Mutations in a nanobody against a Gallaecimonas pentaromativorans response regulator

The nanobody covered a patch of helices and adjoining loops on this transcription factor, largely nonpolar with acidic residues along one side. Nothing here was made or assayed, so all structures and binding effects are predictions.

Target sequence: MSTPSLVAIVDDEAPIRAALNSLVRVLGYQAVEFDCAEAFLASAAYSHSQCQCLIVDVQMPGMSGLELLDKLKNEANPLPVIIISAHFESKTKQKPDGALCMLSKPFSAEQMIACLDEALSA

Starting nanobody: QVQLQESGGGLVQPGGSLRLSCAASGLSGEPIKMSWYRQAPGKERELVATTRLSRDSTQYADSVKGRFTISRDNAKNTVSLQMNSLKPEDTAVYYCNLITFEGFELLPYWGQGTQVTVSS

In silico complex, binder last:
Amino acid sequence: MSTPSLVAIVDDEAPIRAALNSLVRVLGYQAVEFDCAEAFLASAAYSHSQCQCLIVDVQMPGMSGLELLDKLKNEANPLPVIIISAHFESKTKQKPDGALCMLSKPFSAEQMIACLDEALSA
Amino acid sequence: QVQLQESGGGLVQPGGSLRLSCAASGLSGEPIKMSWYRQAPGKERELVATTRLSRDSTQYADSVKGRFTISRDNAKNTVSLQMNSLKPEDTAVYYCNLITFEGFELLPYWGQGTQVTVSS
Repeated sequence: MSTPSLVAIVDDEAPIRAALNSLVRVLGYQAVEFDCAEAFLASAAYSHSQCQCLIVDVQMPGMSGLELLDKLKNEANPLPVIIISAHFESKTKQKPDGALCMLSKPFSAEQMIACLDEALSA
Repeated sequence: QVQLQESGGGLVQPGGSLRLSCAASGLSGEPIKMSWYRQAPGKERELVATTRLSRDSTQYADSVKGRFTISRDNAKNTVSLQMNSLKPEDTAVYYCNLITFEGFELLPYWGQGTQVTVSS
């Protein structure tokens, strides 16, 4: 009686959310989408700790993905966070404190799969 | 060009066994999962067994659980279907399916099919 792990996807670009949703589901996980950080924070996925992994884009209207990561870090929330960014000062190569992974768009499926499996298998 | 090459079909008596194999070549994207489907005359194609390629995660149709086993050899990009205790109802063309992730899209590929006939 296993319940599939739930992945929250926070990105303001609908095509990116759809692609990530499809990938997460084909891997055998469940997915829930949010178009902004505030929607995630208002959800049961956050308030009742229903998700086991968060994928969040850095650049969004309102709260950024890095601000969301800092909020979770300040709460000592153990939720694994995968940061994605389209225009990272992305050649710095330094992932933010508290993130499990950081990926630059366009990222390979292999990179995202490795991060998801690490987040969800241990 | 992605190509799927199936083998192992044939004629077998009820209660017998067959092992199907499917090898993928020409991969340009990330291979995600491989599956076996089957289609009997006059029926719709149905899923038989599926496995993820990056970790062990398998699922089977109820009608084949306990009799069929899907396995993979990632070094050769190959999946096999061991079919035991075969019944006339298992008679069908069996198709290999591969799903890849390429350019932010899931893309399916299909083999040509291999005939399995279970008849006394």

Numbering is sequential along each chain, with no antibody scheme applied. All mutations were in the nanobody, and each mutant was compared with the parent sequence, the best design up to that point.

The first mutant combined p.Arg52Lys and p.Ser54Gly in CDR2 with p.Phe101Tyr and p.Leu106Glu in CDR3. Arg52 had touched target Leu27 and formed a salt bridge with Asp117, while Ser54 grazed Ile113 and Asp117. Phe101 had rested on target Leu23 and Ala109, and Leu106 on Ser22 and Val26. The set was judged likely to be detrimental to binding and was dropped. No reliable pose emerged; added polarity over nonpolar surface may have contributed.

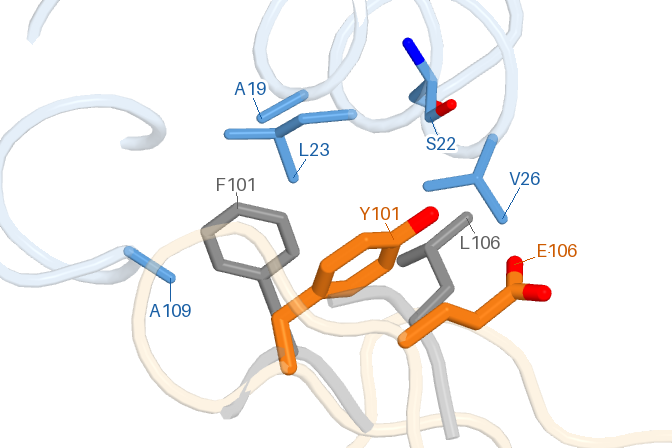
p.Phe101Tyr and p.Leu106Glu overlaid on the parent pose near target Leu23, Val26 and Ala109, with old side chains gray, new ones orange and target residues blue. In every panel, a dashed line is a polar contact in that particular model; the discussion ignores those that don't recur across predictions.

Next came p.Glu30His, p.Ser54Leu, p.Phe104Tyr and p.Leu106Met. Glu30, in CDR1, had lain against target Ala109 and the like-charged Glu110, and Phe104, in CDR3, against Ile16, Ala19 and Phe107. This mutant seemed, in the prediction, to bind less strongly than the parent sequence and was discarded. Its placement was uncertain, and no single mutation could be blamed.

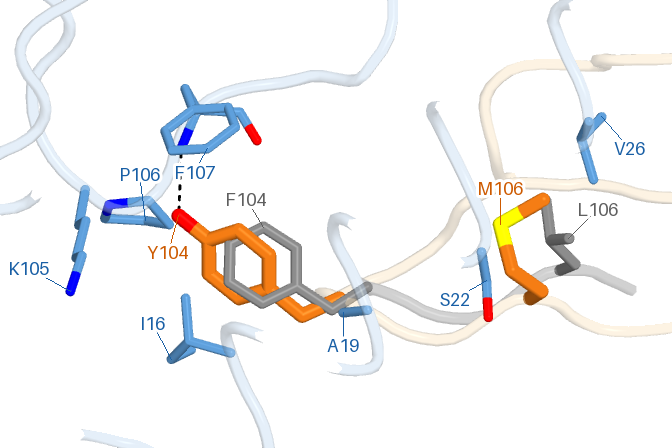
p.Phe104Tyr and p.Leu106Met with target Ile16, Ala19, Val26 and Phe107.

Pairing p.Arg52Gly with p.Phe104Tyr removed the arginine that bridged to target Asp117 and added a hydroxyl to the ring beside Phe107. If tested, the pair was expected to come out ahead, and it became the parent sequence. Gly52 made no stable contact, but Tyr104 kept the ring's partners and added target Pro106. Nanobody Ile32 moved from target Val26 to Ile113, which Leu53 also reached, and Glu30 drew away from Glu110. The gain could not be assigned to either mutation.

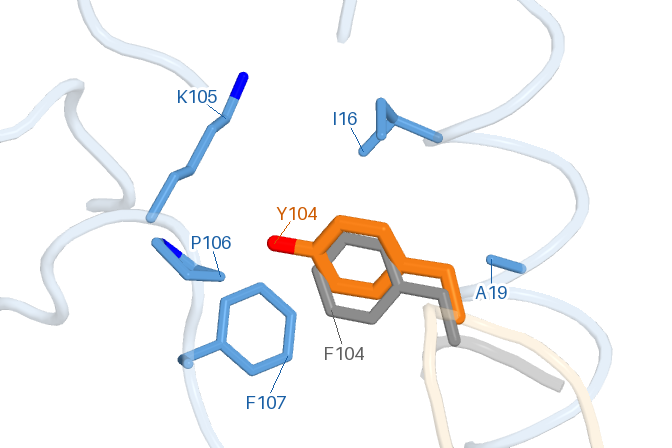
p.Phe104Tyr among target Ile16, Ala19, Pro106 and Phe107.

The following mutant carried p.Gly29Val, p.Ile32Val, p.Gly52Arg and p.Ser54Arg. Neither glycine had held the target; Ile32 had touched its Ile113, and Ser54 had brushed Leu27, Ile113 and Asp117. The predicted annotation was affinity-enhancing, and all four were kept. Val29 stayed free and Val32 retained target Ile113. Arg52 regained the Asp117 salt bridge and hydrogen-bonded to the target's Leu27 backbone, while Arg54 lay along Ile113 and Ala114. Positive charge plausibly suited this acidic edge.

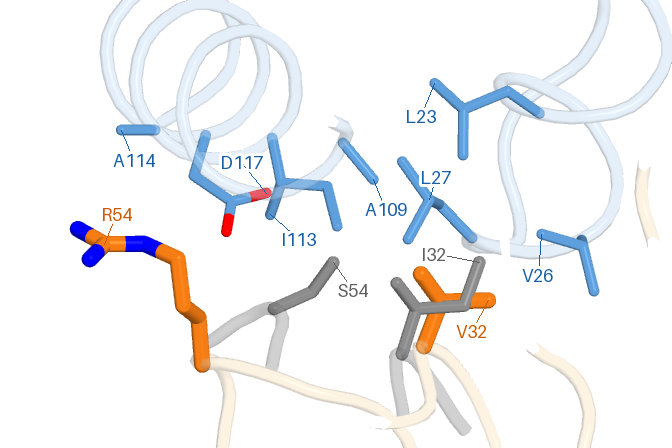
p.Ile32Val and p.Ser54Arg near target Leu27, Ile113, Ala114 and Asp117.

With p.Phe101Met and p.Tyr104Arg, two CDR3 rings were replaced: one over target Ala19, Leu23 and Ala109, the other over Ile16, Ala19, Pro106 and Phe107. Predicted affinity stood far below that of the parent sequence, which was retained. The complex could not be modelled convincingly. Flexible chains, one charged, probably covered this nonpolar surface poorly.

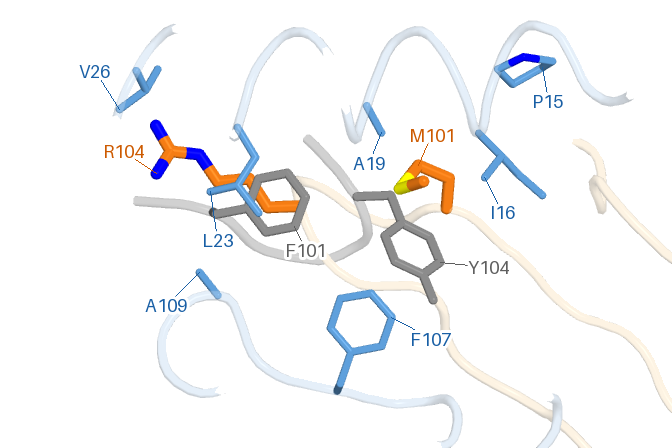
p.Phe101Met and p.Tyr104Arg with target Ile16, Ala19, Leu23 and Phe107.

Another mutant joined p.Lys33Arg to p.Leu106Trp. Both original residues had touched target Val26, with Lys33 of CDR1 also hydrogen-bonding to its backbone. The pair was judged likely to be highly detrimental and was rejected. It found no dependable binding mode, perhaps because larger side chains crowded that helix.

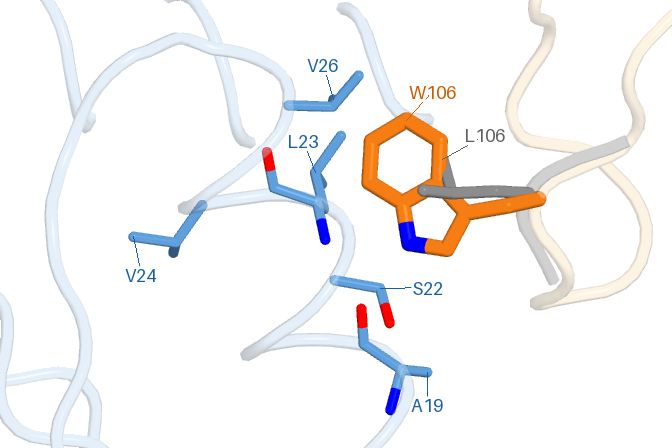
p.Leu106Trp overlaid on the parent pose near target Ser22, Leu23 and Val26.

The mutations p.Leu53Val and p.Tyr104His shortened the leucine on target Ile113 and shrank the ring beside Pro106 and Phe107. Modelled binding seemed much weaker, so the parent sequence stayed. Val53 lost its contact. His104 hydrogen-bonded to the target's Phe107 backbone but no longer reached Ala19, suggesting that reduced nonpolar coverage outweighed the bond.

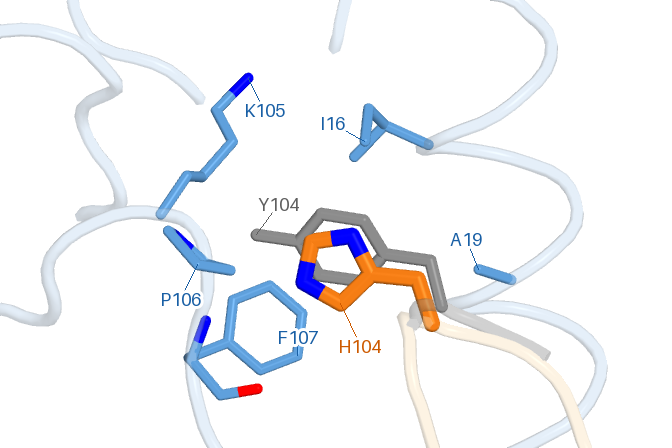
p.Tyr104His with target Ile16, Ala19, Pro106 and Phe107.

Then p.Lys33Arg, at the target Val26 contact, was combined with p.Phe101Ile, over Ala19, Leu23 and Ala109. In a test, this mutant would be expected to finish far behind, and it was set aside. Its pose was unresolved. Isoleucine may have filled the ring's space badly, although the arginine could equally have been responsible.

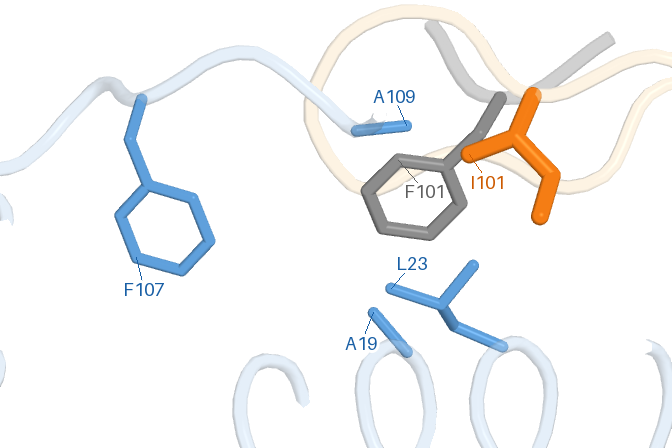
p.Phe101Ile with target Ala19, Leu23, Phe107 and Ala109.

On its own, p.Leu106Tyr placed an aromatic ring where leucine had met target Ser22 and Val26. The computed annotation was strongly affinity-reducing, and leucine was kept. No trustworthy complex resulted, consistent with the tryptophan mutant and with limited room against the helix.

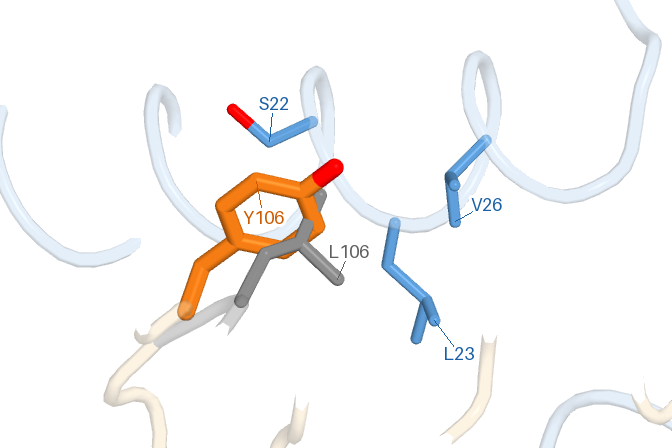
p.Leu106Tyr beside target Ser22, Leu23 and Val26.

The single mutation p.Leu53Phe enlarged the CDR2 residue that had touched target Ile113. Predicted affinity stood about level with the parent sequence, which remained in place. Phe53 made no lasting contact, while nanobody Val32 gained target Val26 and Arg52 exchanged its Leu27 backbone bond for one to Tyr29. Either the Ile113 contact mattered little or these shifts compensated.

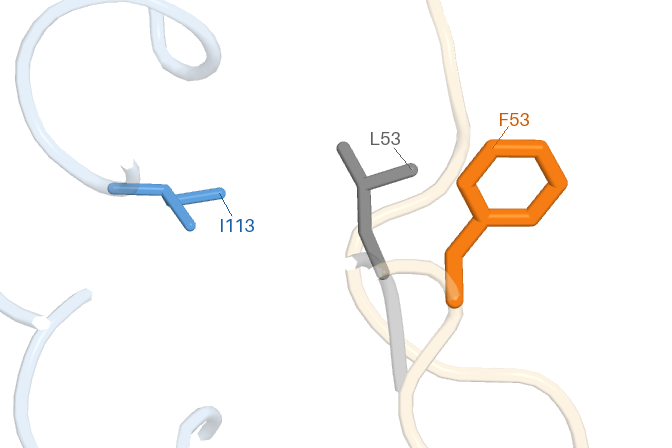
p.Leu53Phe near target Ile113.

In CDR1, p.Glu30Leu removed a carboxylate that had sat close to target Glu110. It was predicted to be beneficial for binding and was carried forward. Leu30 settled against Glu110, nanobody Val32 moved from target Ile113 to Val26, and Arg52 switched its backbone partner from Leu27 to Val26. Relief of charge repulsion was a likely reason, perhaps helped by leucine's nonpolar contact.

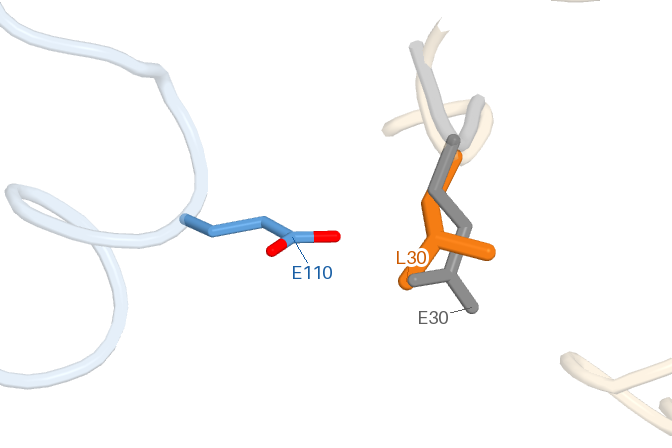
p.Glu30Leu beside target Glu110.

The next mutant combined p.Tyr104Phe and p.Leu106Phe. By then Tyr104 also hydrogen-bonded to the target's Phe107 backbone, and Leu106 still lay on Ser22 and Val26. The prediction suggested far weaker binding, and neither was adopted. No clear pose was obtained; the missing hydroxyl and the extra bulk were both plausible causes.

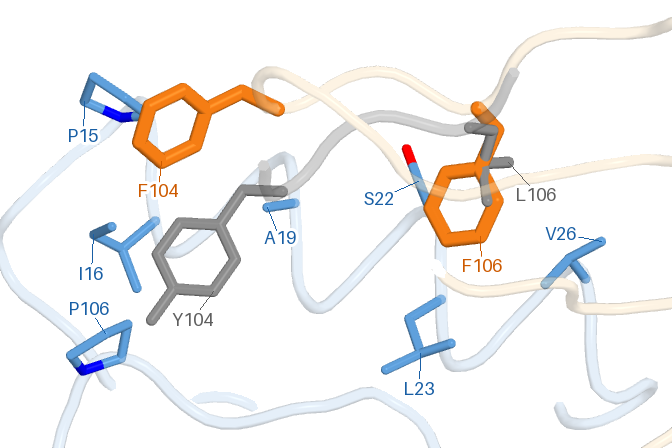
p.Tyr104Phe and p.Leu106Phe overlaid on the parent pose near target Ile16, Ser22, Val26 and Pro106.

In CDR2, p.Leu53Glu and p.Arg55Met changed the residues touching target Ile113 and Asp117, respectively. If tested, the pair was expected to fall well behind, so it was dropped. Glu53 still reached Ile113, but Met55 lost both the contact and the hydrogen bond with Asp117. Making the loop more negative probably suited this acidic edge poorly.

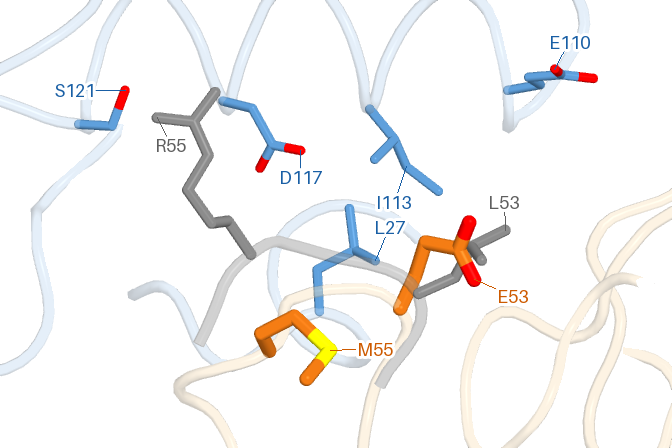
p.Leu53Glu and p.Arg55Met near target Glu110, Ile113 and Asp117.

Alone, p.Tyr104Phe removed only the hydroxyl from the ring bonded to the target's Phe107 backbone. Its predicted annotation was strongly affinity-reducing, and tyrosine stayed. Phe104 still touched target Ile16, Ala19, Pro106 and Phe107, but the hydrogen bond was gone. This pointed to the hydroxyl as important and suggested that it had contributed to the earlier gain with p.Arg52Gly.

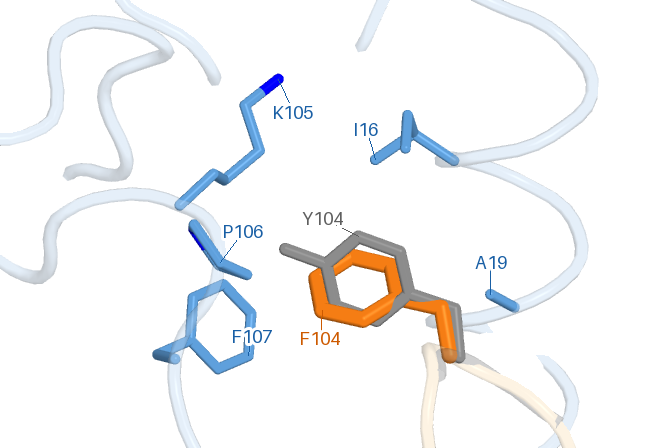
p.Tyr104Phe among target Ile16, Ala19, Pro106 and Phe107.

By itself, p.Leu106Glu put a charge where leucine had met target Ser22 and Val26. Computed affinity stood below that of the parent sequence, which was kept. Glu106 hydrogen-bonded to Ser22 but left Val26, and nanobody Phe101 lost target Ala19 and Ala109. The polar bond apparently did not repay the lost packing.

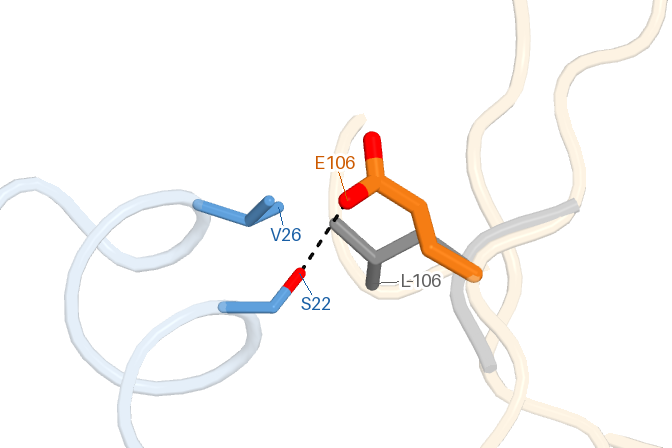
p.Leu106Glu with target Ser22 and Val26.

The mutation p.Ser57Gly removed a CDR2 side chain that had only skimmed target Leu27. It was judged likely to benefit binding and was kept. Gly57 made no steady contact, but nanobody Arg55 gained a hydrogen bond to the target's Asp117 backbone. Greater loop freedom may have allowed this, though the effect appeared indirect.

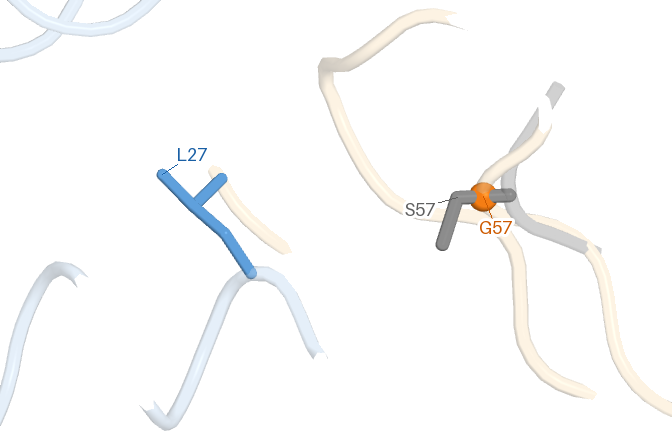
p.Ser57Gly near target Leu27.

That mutant was the best overall, with a confidently modelled interface and predicted binding far better than at the start. It carried p.Gly29Val, p.Glu30Leu, p.Ile32Val, p.Ser54Arg, p.Ser57Gly and p.Phe104Tyr.

Final nanobody: QVQLQESGGGLVQPGGSLRLSCAASGLSVLPVKMSWYRQAPGKERELVATTRLRRDGTQYADSVKGRFTISRDNAKNTVSLQMNSLKPEDTAVYYCNLITFEGYELLPYWGQGTQVTVSS

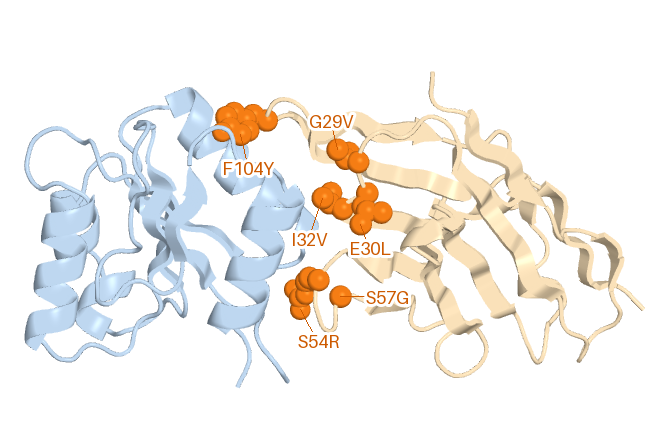
The final complex, with the target pale blue, the nanobody pale orange and side chains differing from the start as orange spheres.

The predictions favored a nonpolar CDR3 with a well-placed hydrogen bond donor: Tyr104 covering target Ile16, Ala19 and Pro106 while bonding to the Phe107 backbone, Phe101 over Ala19, Leu23 and Ala109, and Leu106 on Ser22 and Val26. Nanobody Val32, Lys33 and Ile99 also surrounded target Val26. In CDR2 they favored arginines, with Arg52 and Arg54 along target Val26 to Tyr29 and Arg55 at Asp117 and Ser121, alongside glycine at 57; position 53 tolerated leucine or phenylalanine. They disfavored an acid at nanobody position 30, rings or an acid at 106, and loss of the hydroxyl at 104. Replacements of Lys33, Arg55 and Phe101 also fared poorly, but were only examined alongside other mutations.